The target is a VRR-NUC domain-containing protein.

Target sequence: MTPLAPRCTHKKSNTAGQGSESQEQQALFAWWALAGPKLCPDRPAPVMYAIPNGGRRDAITGARLKAEGVLAGVPDIFLAVPAHGYAGLYIELKRRNGGRVSPAQKLVMQRLRSHGYACTVCHGCEAAINAIQSYLLWGEVFDGD

Starting minibinder: SDNEEILSLVEQVEAHLPEVKIPEAYKQYVRNGIEEFKEALAKGDLEGMLNSMNKIFSVLIEVDDPIIQDLLARIQVVMRRITAKAKAAR

Modelled complex:
Amino acid sequence: MTPLAPRCTHKKSNTAGQGSESQEQQALFAWWALAGPKLCPDRPAPVMYAIPNGGRRDAITGARLKAEGVLAGVPDIFLAVPAHGYAGLYIELKRRNGGRVSPAQKLVMQRLRSHGYACTVCHGCEAAINAIQSYLLWGEVFDGD
Amino acid sequence: SDNEEILSLVEQVEAHLPEVKIPEAYKQYVRNGIEEFKEALAKGDLEGMLNSMNKIFSVLIEVDDPIIQDLLARIQVVMRRITAKAKAAR
Repeated sequence: MTPLAPRCTHKKSNTAGQGSESQEQQALFAWWALAGPKLCPDRPAPVMYAIPNGGRRDAITGARLKAEGVLAGVPDIFLAVPAHGYAGLYIELKRRNGGRVSPAQKLVMQRLRSHGYACTVCHGCEAAINAIQSYLLWGEVFDGD
Repeated sequence: SDNEEILSLVEQVEAHLPEVKIPEAYKQYVRNGIEEFKEALAKGDLEGMLNSMNKIFSVLIEVDDPIIQDLLARIQVVMRRITAKAKAAR
């Protein structure tokens, strides 16, 4: 029988690049729903959520989102659980075999780290699962970039 | 030393594993994680040590076995010391 933690096994979709990243993120949150309470022994109803950064948009949609406070370069996911001296963990989730950290993403992550947040770049759901476990269990953060 | 202590603890997990009430496939996954951990420890590979320990914990953290839960708690203490020392050295 397979391990108790869900694996990120998604391998194809009709929109391969987009569907594959979305499937990885969906698998990650499915895993978190089961594992989160167990990984947080103080039981403070732990919270993790996706940050919609906007994607490619037409100019009007992009301007409205910016006016509403969307910040380019913010990581995709925030784990709102302080641990081991960090205020929380930001996760940039990339496809398993792709994706580079843009200059905007690097700048935002540098600023977040300077304010006491942990930041990591993960290629695929399995890497993200390992990063969350290492942050919560051991207080170790691998930058990933 | 912390390395001797953590090795003793994972070996105690391995020794008790036959008594744990989980499917054999999960026990084998834990044994594989323990072997990976020992290899990473011998090489001083911190990331490998944490990844393998994550595999072990992903199975055992839910197990209703007081010996396992005591061993996991002790492992957490020692591993946090190991990671803190590695962080300070960087």

All structures and effects on binding here are computed predictions, not measurements.

## Arginine at 26

With arginine in place of Tyr26, does the binder become less sticky toward the target? Yes, it is predicted to be less sticky. Tyr26, in the binder's second helix, rests against target Thr2 and Pro3 and hydrogen-bonds to the Thr2 backbone. Arginine lies against target Leu4 and Pro6 instead, with no such bond, which may explain the loss. The starting design remains our reference, the design to beat.

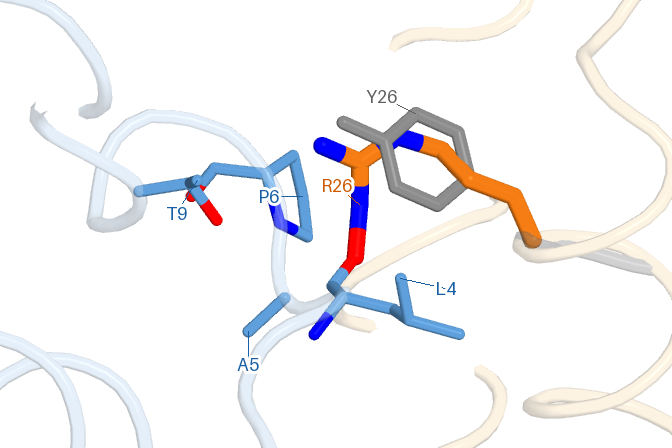
Arginine (orange) in place of Tyr26 (gray, from the old binder overlaid on the new pose), near target Leu4, Ala5 and Pro6 (blue). Here and below, any dashes link polar atoms that lie close in one sampled model; the text counts only contacts that most of the models share.

## Histidine at 54

Is binding impaired by histidine in place of Asn54? Yes, predicted binding is severely impaired. From the binder's third helix, Asn54 hydrogen-bonds to target Ser134, Trp138 and the Asn130 backbone, and touches Gln133. With histidine, the binder cannot be placed reliably, perhaps because a ring cannot reproduce the amide's bonding geometry.

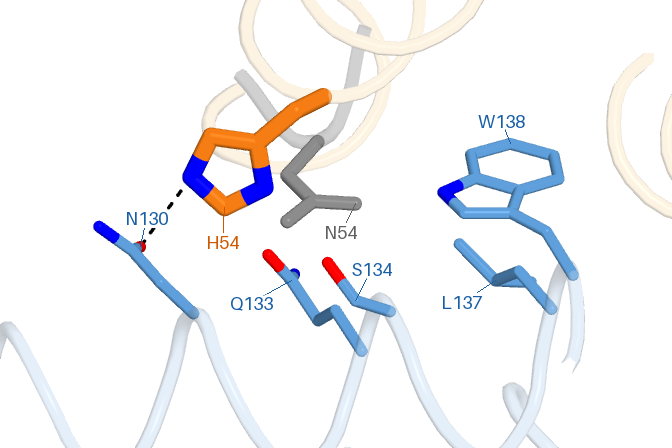
Histidine in place of Asn54, near target Asn130, Ser134 and Trp138.

## Arginine at 26, glutamate at 50

Does it damage binding to put arginine in place of Tyr26 and glutamate in place of Leu50? It does; modelled binding suffers. Leu50, in the third helix, nestles against target Trp138, Glu140 and Phe142. In the variant's shifted pose, binder Glu50 sits near target Glu140, and binder Arg26 near target Arg7. Both pairs probably repel, though we cannot apportion the blame.

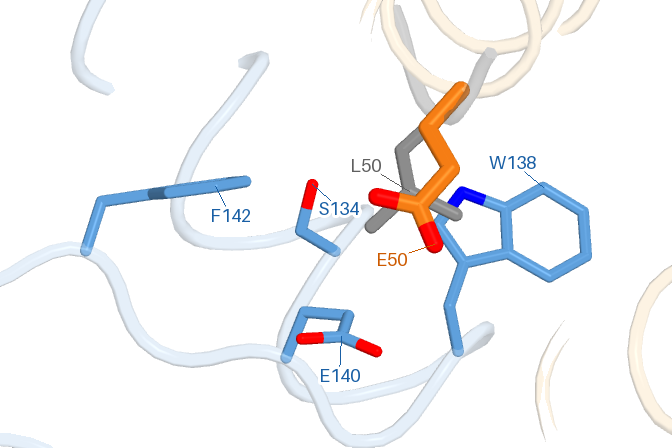
Glutamate in place of Leu50, near target Trp138, Glu140 and Phe142.

## Histidine at 87

Can you tell me whether histidine in place of Lys87 improves affinity? No, predicted affinity drops. Lys87, in the binder's fourth helix, donates a hydrogen bond to the backbone of target Gly139. Histidine finds no lasting partner, plausibly because it is too short.

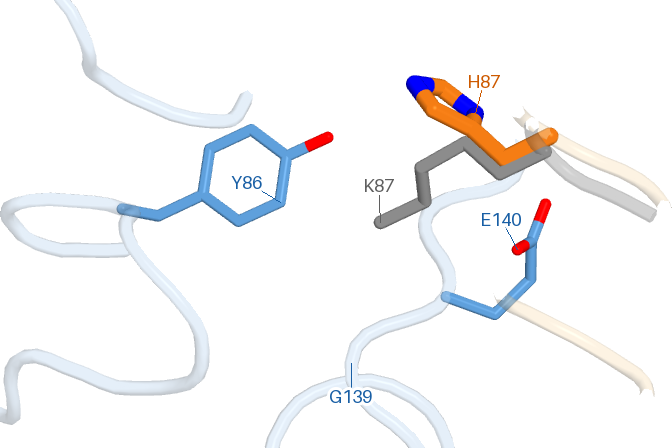
Histidine in place of Lys87, near target Gly139 and Glu140.

## Serine at 54

What would serine in place of Asn54 do to target engagement? Expect much weaker engagement. No dependable bound arrangement emerges. Serine is polar, but its short hydroxyl side chain probably cannot bridge target Asn130, Ser134 and Trp138 as the amide does.

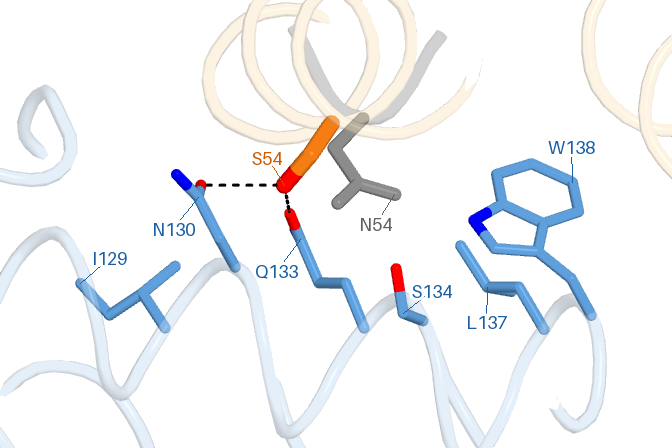
Serine in place of Asn54, near target Asn130, Ser134 and Trp138.

## Threonine at 54

Does threonine in place of Asn54 weaken or strengthen the association? It greatly weakens the computed association. The pose is too uncertain to read contacts from, but a hydroxyl with an added methyl group seems no substitute for the amide either.

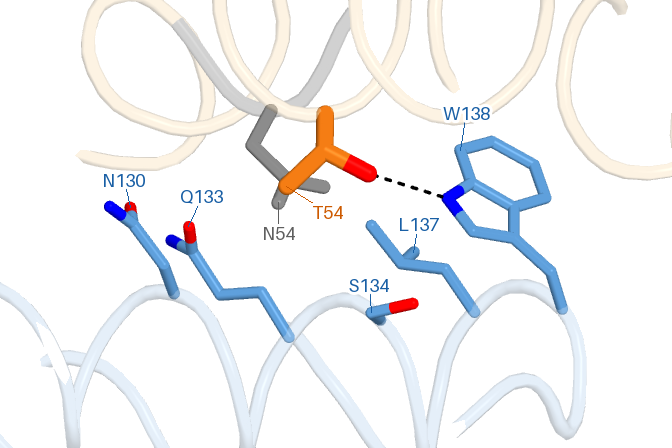
Threonine in place of Asn54, near target Asn130, Ser134 and Trp138.

## Tyrosine at 54

Does the binder become less sticky with tyrosine in place of Asn54? Yes, far less sticky in the prediction. Asparagine's hydrogen-bond network gives way to an unresolved pose. Since smaller and larger residues both fare badly, a precise polar fit probably matters here.

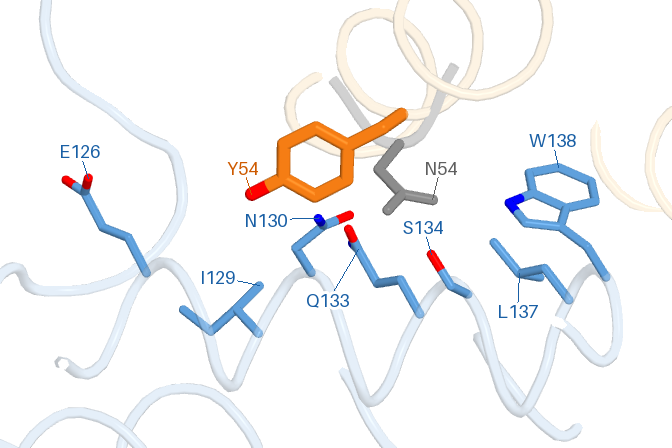
Tyrosine in place of Asn54, near target Asn130, Gln133 and Trp138.

## Glutamine at 50

Is binding impaired by glutamine in place of Leu50? Not at all; predicted binding is enhanced. Glutamine keeps leucine's contact with target Trp138 but lets go of Glu140 and Phe142. The binder resettles: its Tyr26 trades target Pro3 for Pro6, and its Tyr29 picks up target Leu4 and Pro6. The gain may come from this repositioning, since the local contacts do not explain it. This variant becomes the reference.

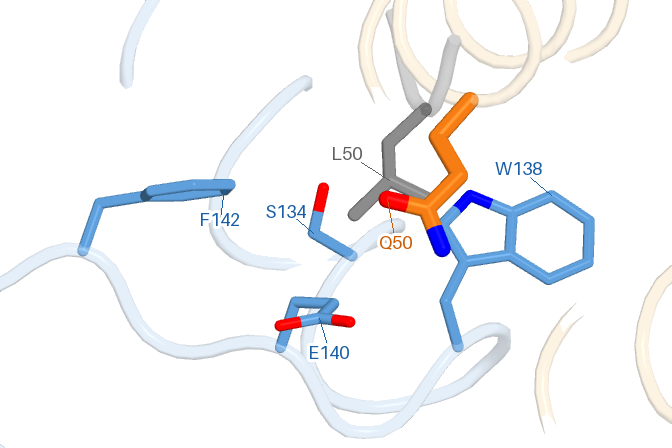
Glutamine in place of Leu50, near target Trp138, Glu140 and Phe142.

## Glutamate at 55, histidine at 62

Do glutamate in place of Lys55 and histidine in place of Glu62, both in the third helix, damage binding? They do; modelled binding suffers badly. Lys55 only grazes target Thr2, and its replacement holds no stable contact. Glu62, in the current reference, leans on target Leu34 and forms a salt bridge with Arg7, whereas histidine merely brushes Leu34 and Ala35. The pose also moves, and binder Tyr29 loses target Leu4, Ala5 and Glu126. Either substitution could be responsible.

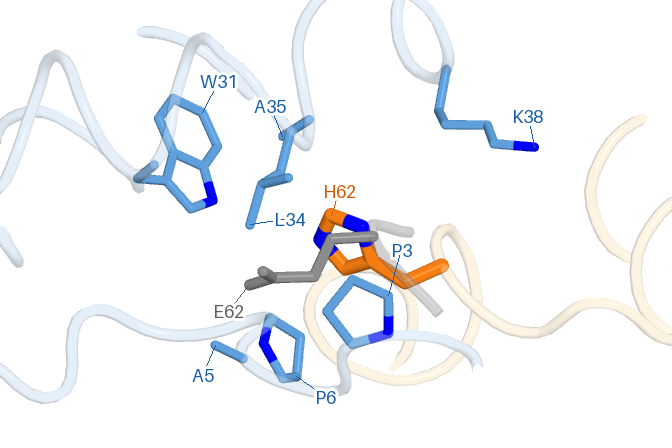
Histidine in place of Glu62, near target Leu34, Ala35 and Lys38.

## Arginine at 76

Would you say arginine in place of Gln76 improves affinity? Yes, computed affinity improves. Gln76, in the fourth helix, touches target Leu137. Arginine keeps that contact and adds a hydrogen bond to the backbone of target Leu39. Its longer reach may be what helps, even though binder Lys87 loses a bond to the target's Trp138 backbone. Arg76 joins Gln50 in the reference.

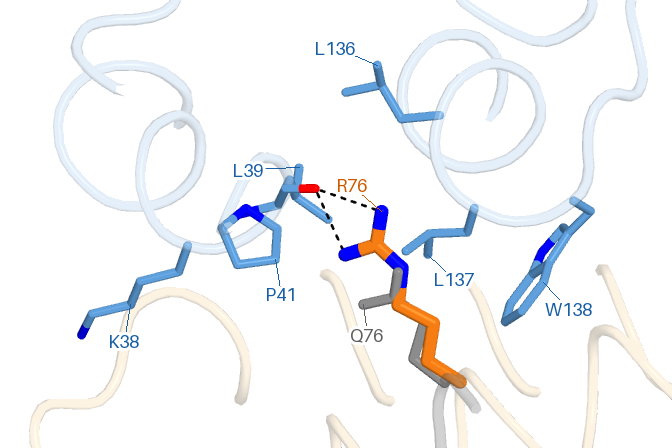
Arginine in place of Gln76, near target Leu39, Pro41 and Leu137.

## Leucine at 36

What do you predict for leucine in place of Glu36? No real change in engagement is expected. This second-helix glutamate only skims target Thr2, and leucine has no consistent partner, so the position looks peripheral. A salt bridge appears between binder Lys55 and target Glu126 without evident benefit. The reference keeps Glu36.

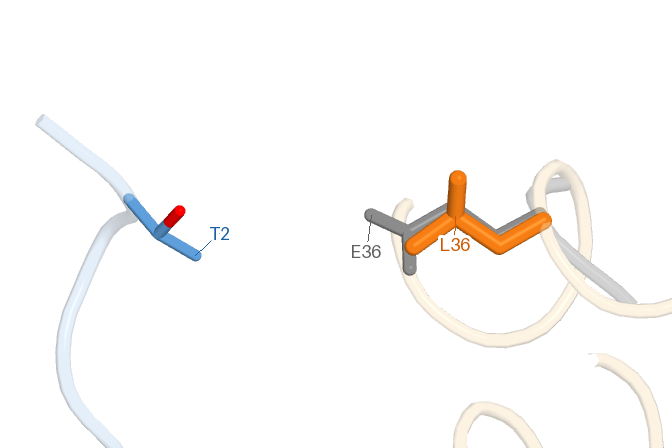
Leucine in place of Glu36, with target Thr2.

## Phenylalanine at 58 and 62

Do phenylalanines in place of Ser58 and Glu62 weaken or strengthen the association? They strengthen the predicted association. Ser58 hydrogen-bonds through its backbone to target Trp31 and Gln133, while Phe58 presses against target Ala5 and Ile129. Phe62 gives up the salt bridge to target Arg7 and covers Leu4, Leu34 and Ala35. Burying this nonpolar surface plausibly outweighs the lost polar bonds, although neither ring can be credited alone. Both enter the reference.

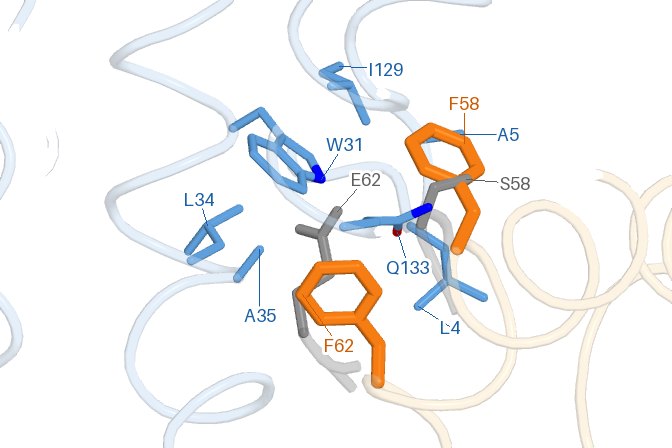
Phenylalanines in place of Ser58 and Glu62, near target Leu4, Ala5, Leu34, Ala35 and Ile129.

## Lysine at 76

With lysine in place of Arg76, is the binder less sticky? No, it is modelled as about equally sticky. Arg76 now bonds to the backbones of target Lys38 and Leu39 and touches Pro41 and Leu137. Lysine drops those bonds and lies along target Leu137 and Trp138, which may compensate. Arg76 stays.

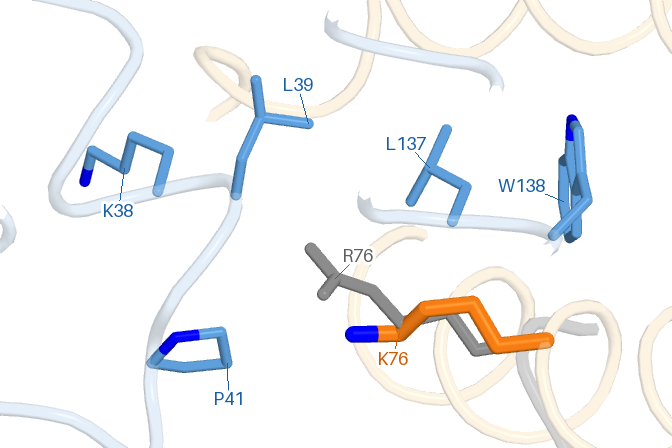
Lysine in place of Arg76, near target Leu39, Leu137 and Trp138.

## Tyrosine at 54 in a new setting

With both phenylalanines present, is binding impaired by tyrosine in place of Asn54? Yes, predicted binding is again severely impaired. In the reference, Asn54 hydrogen-bonds to target Asn130, Ser134 and Trp138, and through its backbone to Gln133. Tyrosine leaves no trustworthy pose, so the improvements elsewhere apparently cannot make up for it.

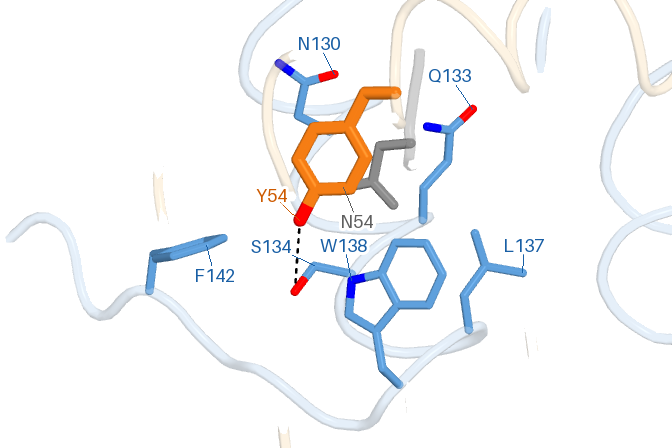
Tyrosine in place of Asn54, near target Asn130, Ser134 and Trp138.

## Phenylalanine at 50

Does phenylalanine in place of Gln50 damage binding? It doesn't; computed binding is roughly stable. Gln50 by now touches target Trp138 and Glu140, and the ring does the same, suggesting that the amide is dispensable. Binder Thr83 loses its contact with target Trp138, and binder Arg90 its salt bridge to Glu140, at no clear net cost. We keep Gln50.

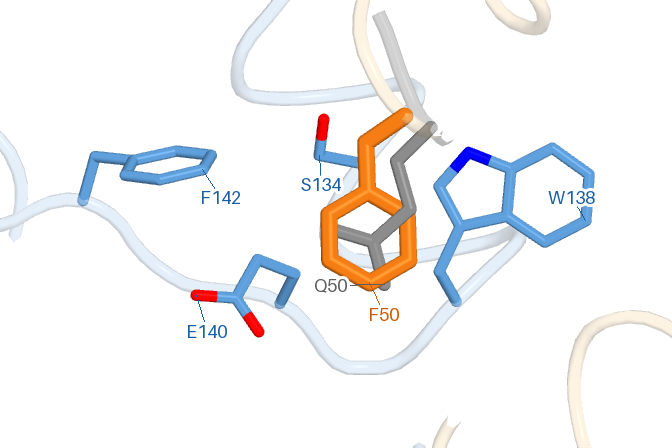
Phenylalanine in place of Gln50, near target Trp138, Glu140 and Phe142.

## Isoleucine at 76

Does isoleucine in place of Arg76 improve affinity? No, predicted affinity is about steady. Isoleucine cannot make arginine's hydrogen bonds to target Lys38 and Leu39, but like lysine it settles against Leu137 and Trp138. Nonpolar contact seems sufficient in this setting. The reference is unchanged.

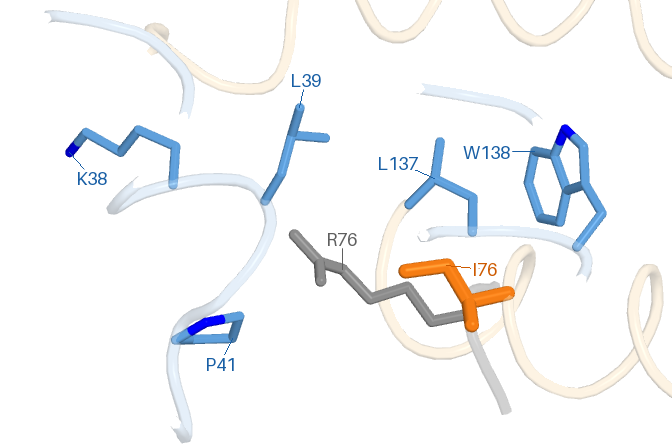
Isoleucine in place of Arg76, near target Leu39, Leu137 and Trp138.

## What the target asks of a binder

The best design has glutamine in place of Leu50, phenylalanines in place of Ser58 and Glu62, and arginine in place of Gln76. It is predicted to bind far better than the start, with a confidently modelled interface.

Its sequence: SDNEEILSLVEQVEAHLPEVKIPEAYKQYVRNGIEEFKEALAKGDLEGMQNSMNKIFFVLIFVDDPIIQDLLARIRVVMRRITAKAKAAR

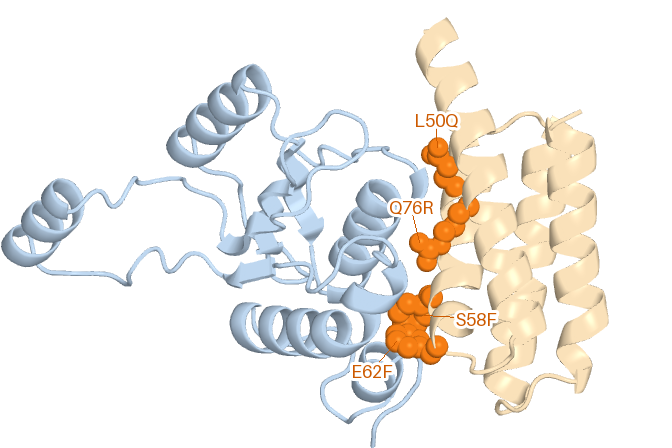
The final complex, with the target pale blue, the binder pale orange and the substituted side chains as orange spheres.

Above all, the predictions favor keeping binder Asn54, whose amide links target Asn130, Ser134 and Trp138. They also favor surrounding target Trp138, as binder Gln50, Met53, Phe57, Met79, Arg80 and Thr83 do, though only position 50 is varied here. There, glutamine beats leucine, and phenylalanine later does about as well as glutamine.

They favor paired phenylalanines at binder positions 58 and 62, over the target's nonpolar Leu4, Ala5, Leu34, Ala35 and Ile129. At binder position 76, beside target Leu137, arginine beats glutamine, with lysine and isoleucine comparable to arginine once the phenylalanines are present. Binder Tyr26, against the target's N-terminal stretch, and Lys87, reaching the target's Gly139 backbone, are worth retaining.

The predictions disfavor histidine, serine, threonine or tyrosine at binder position 54, arginine at 26 with or without glutamate at 50, histidine at 87, and glutamate at 55 combined with histidine at 62.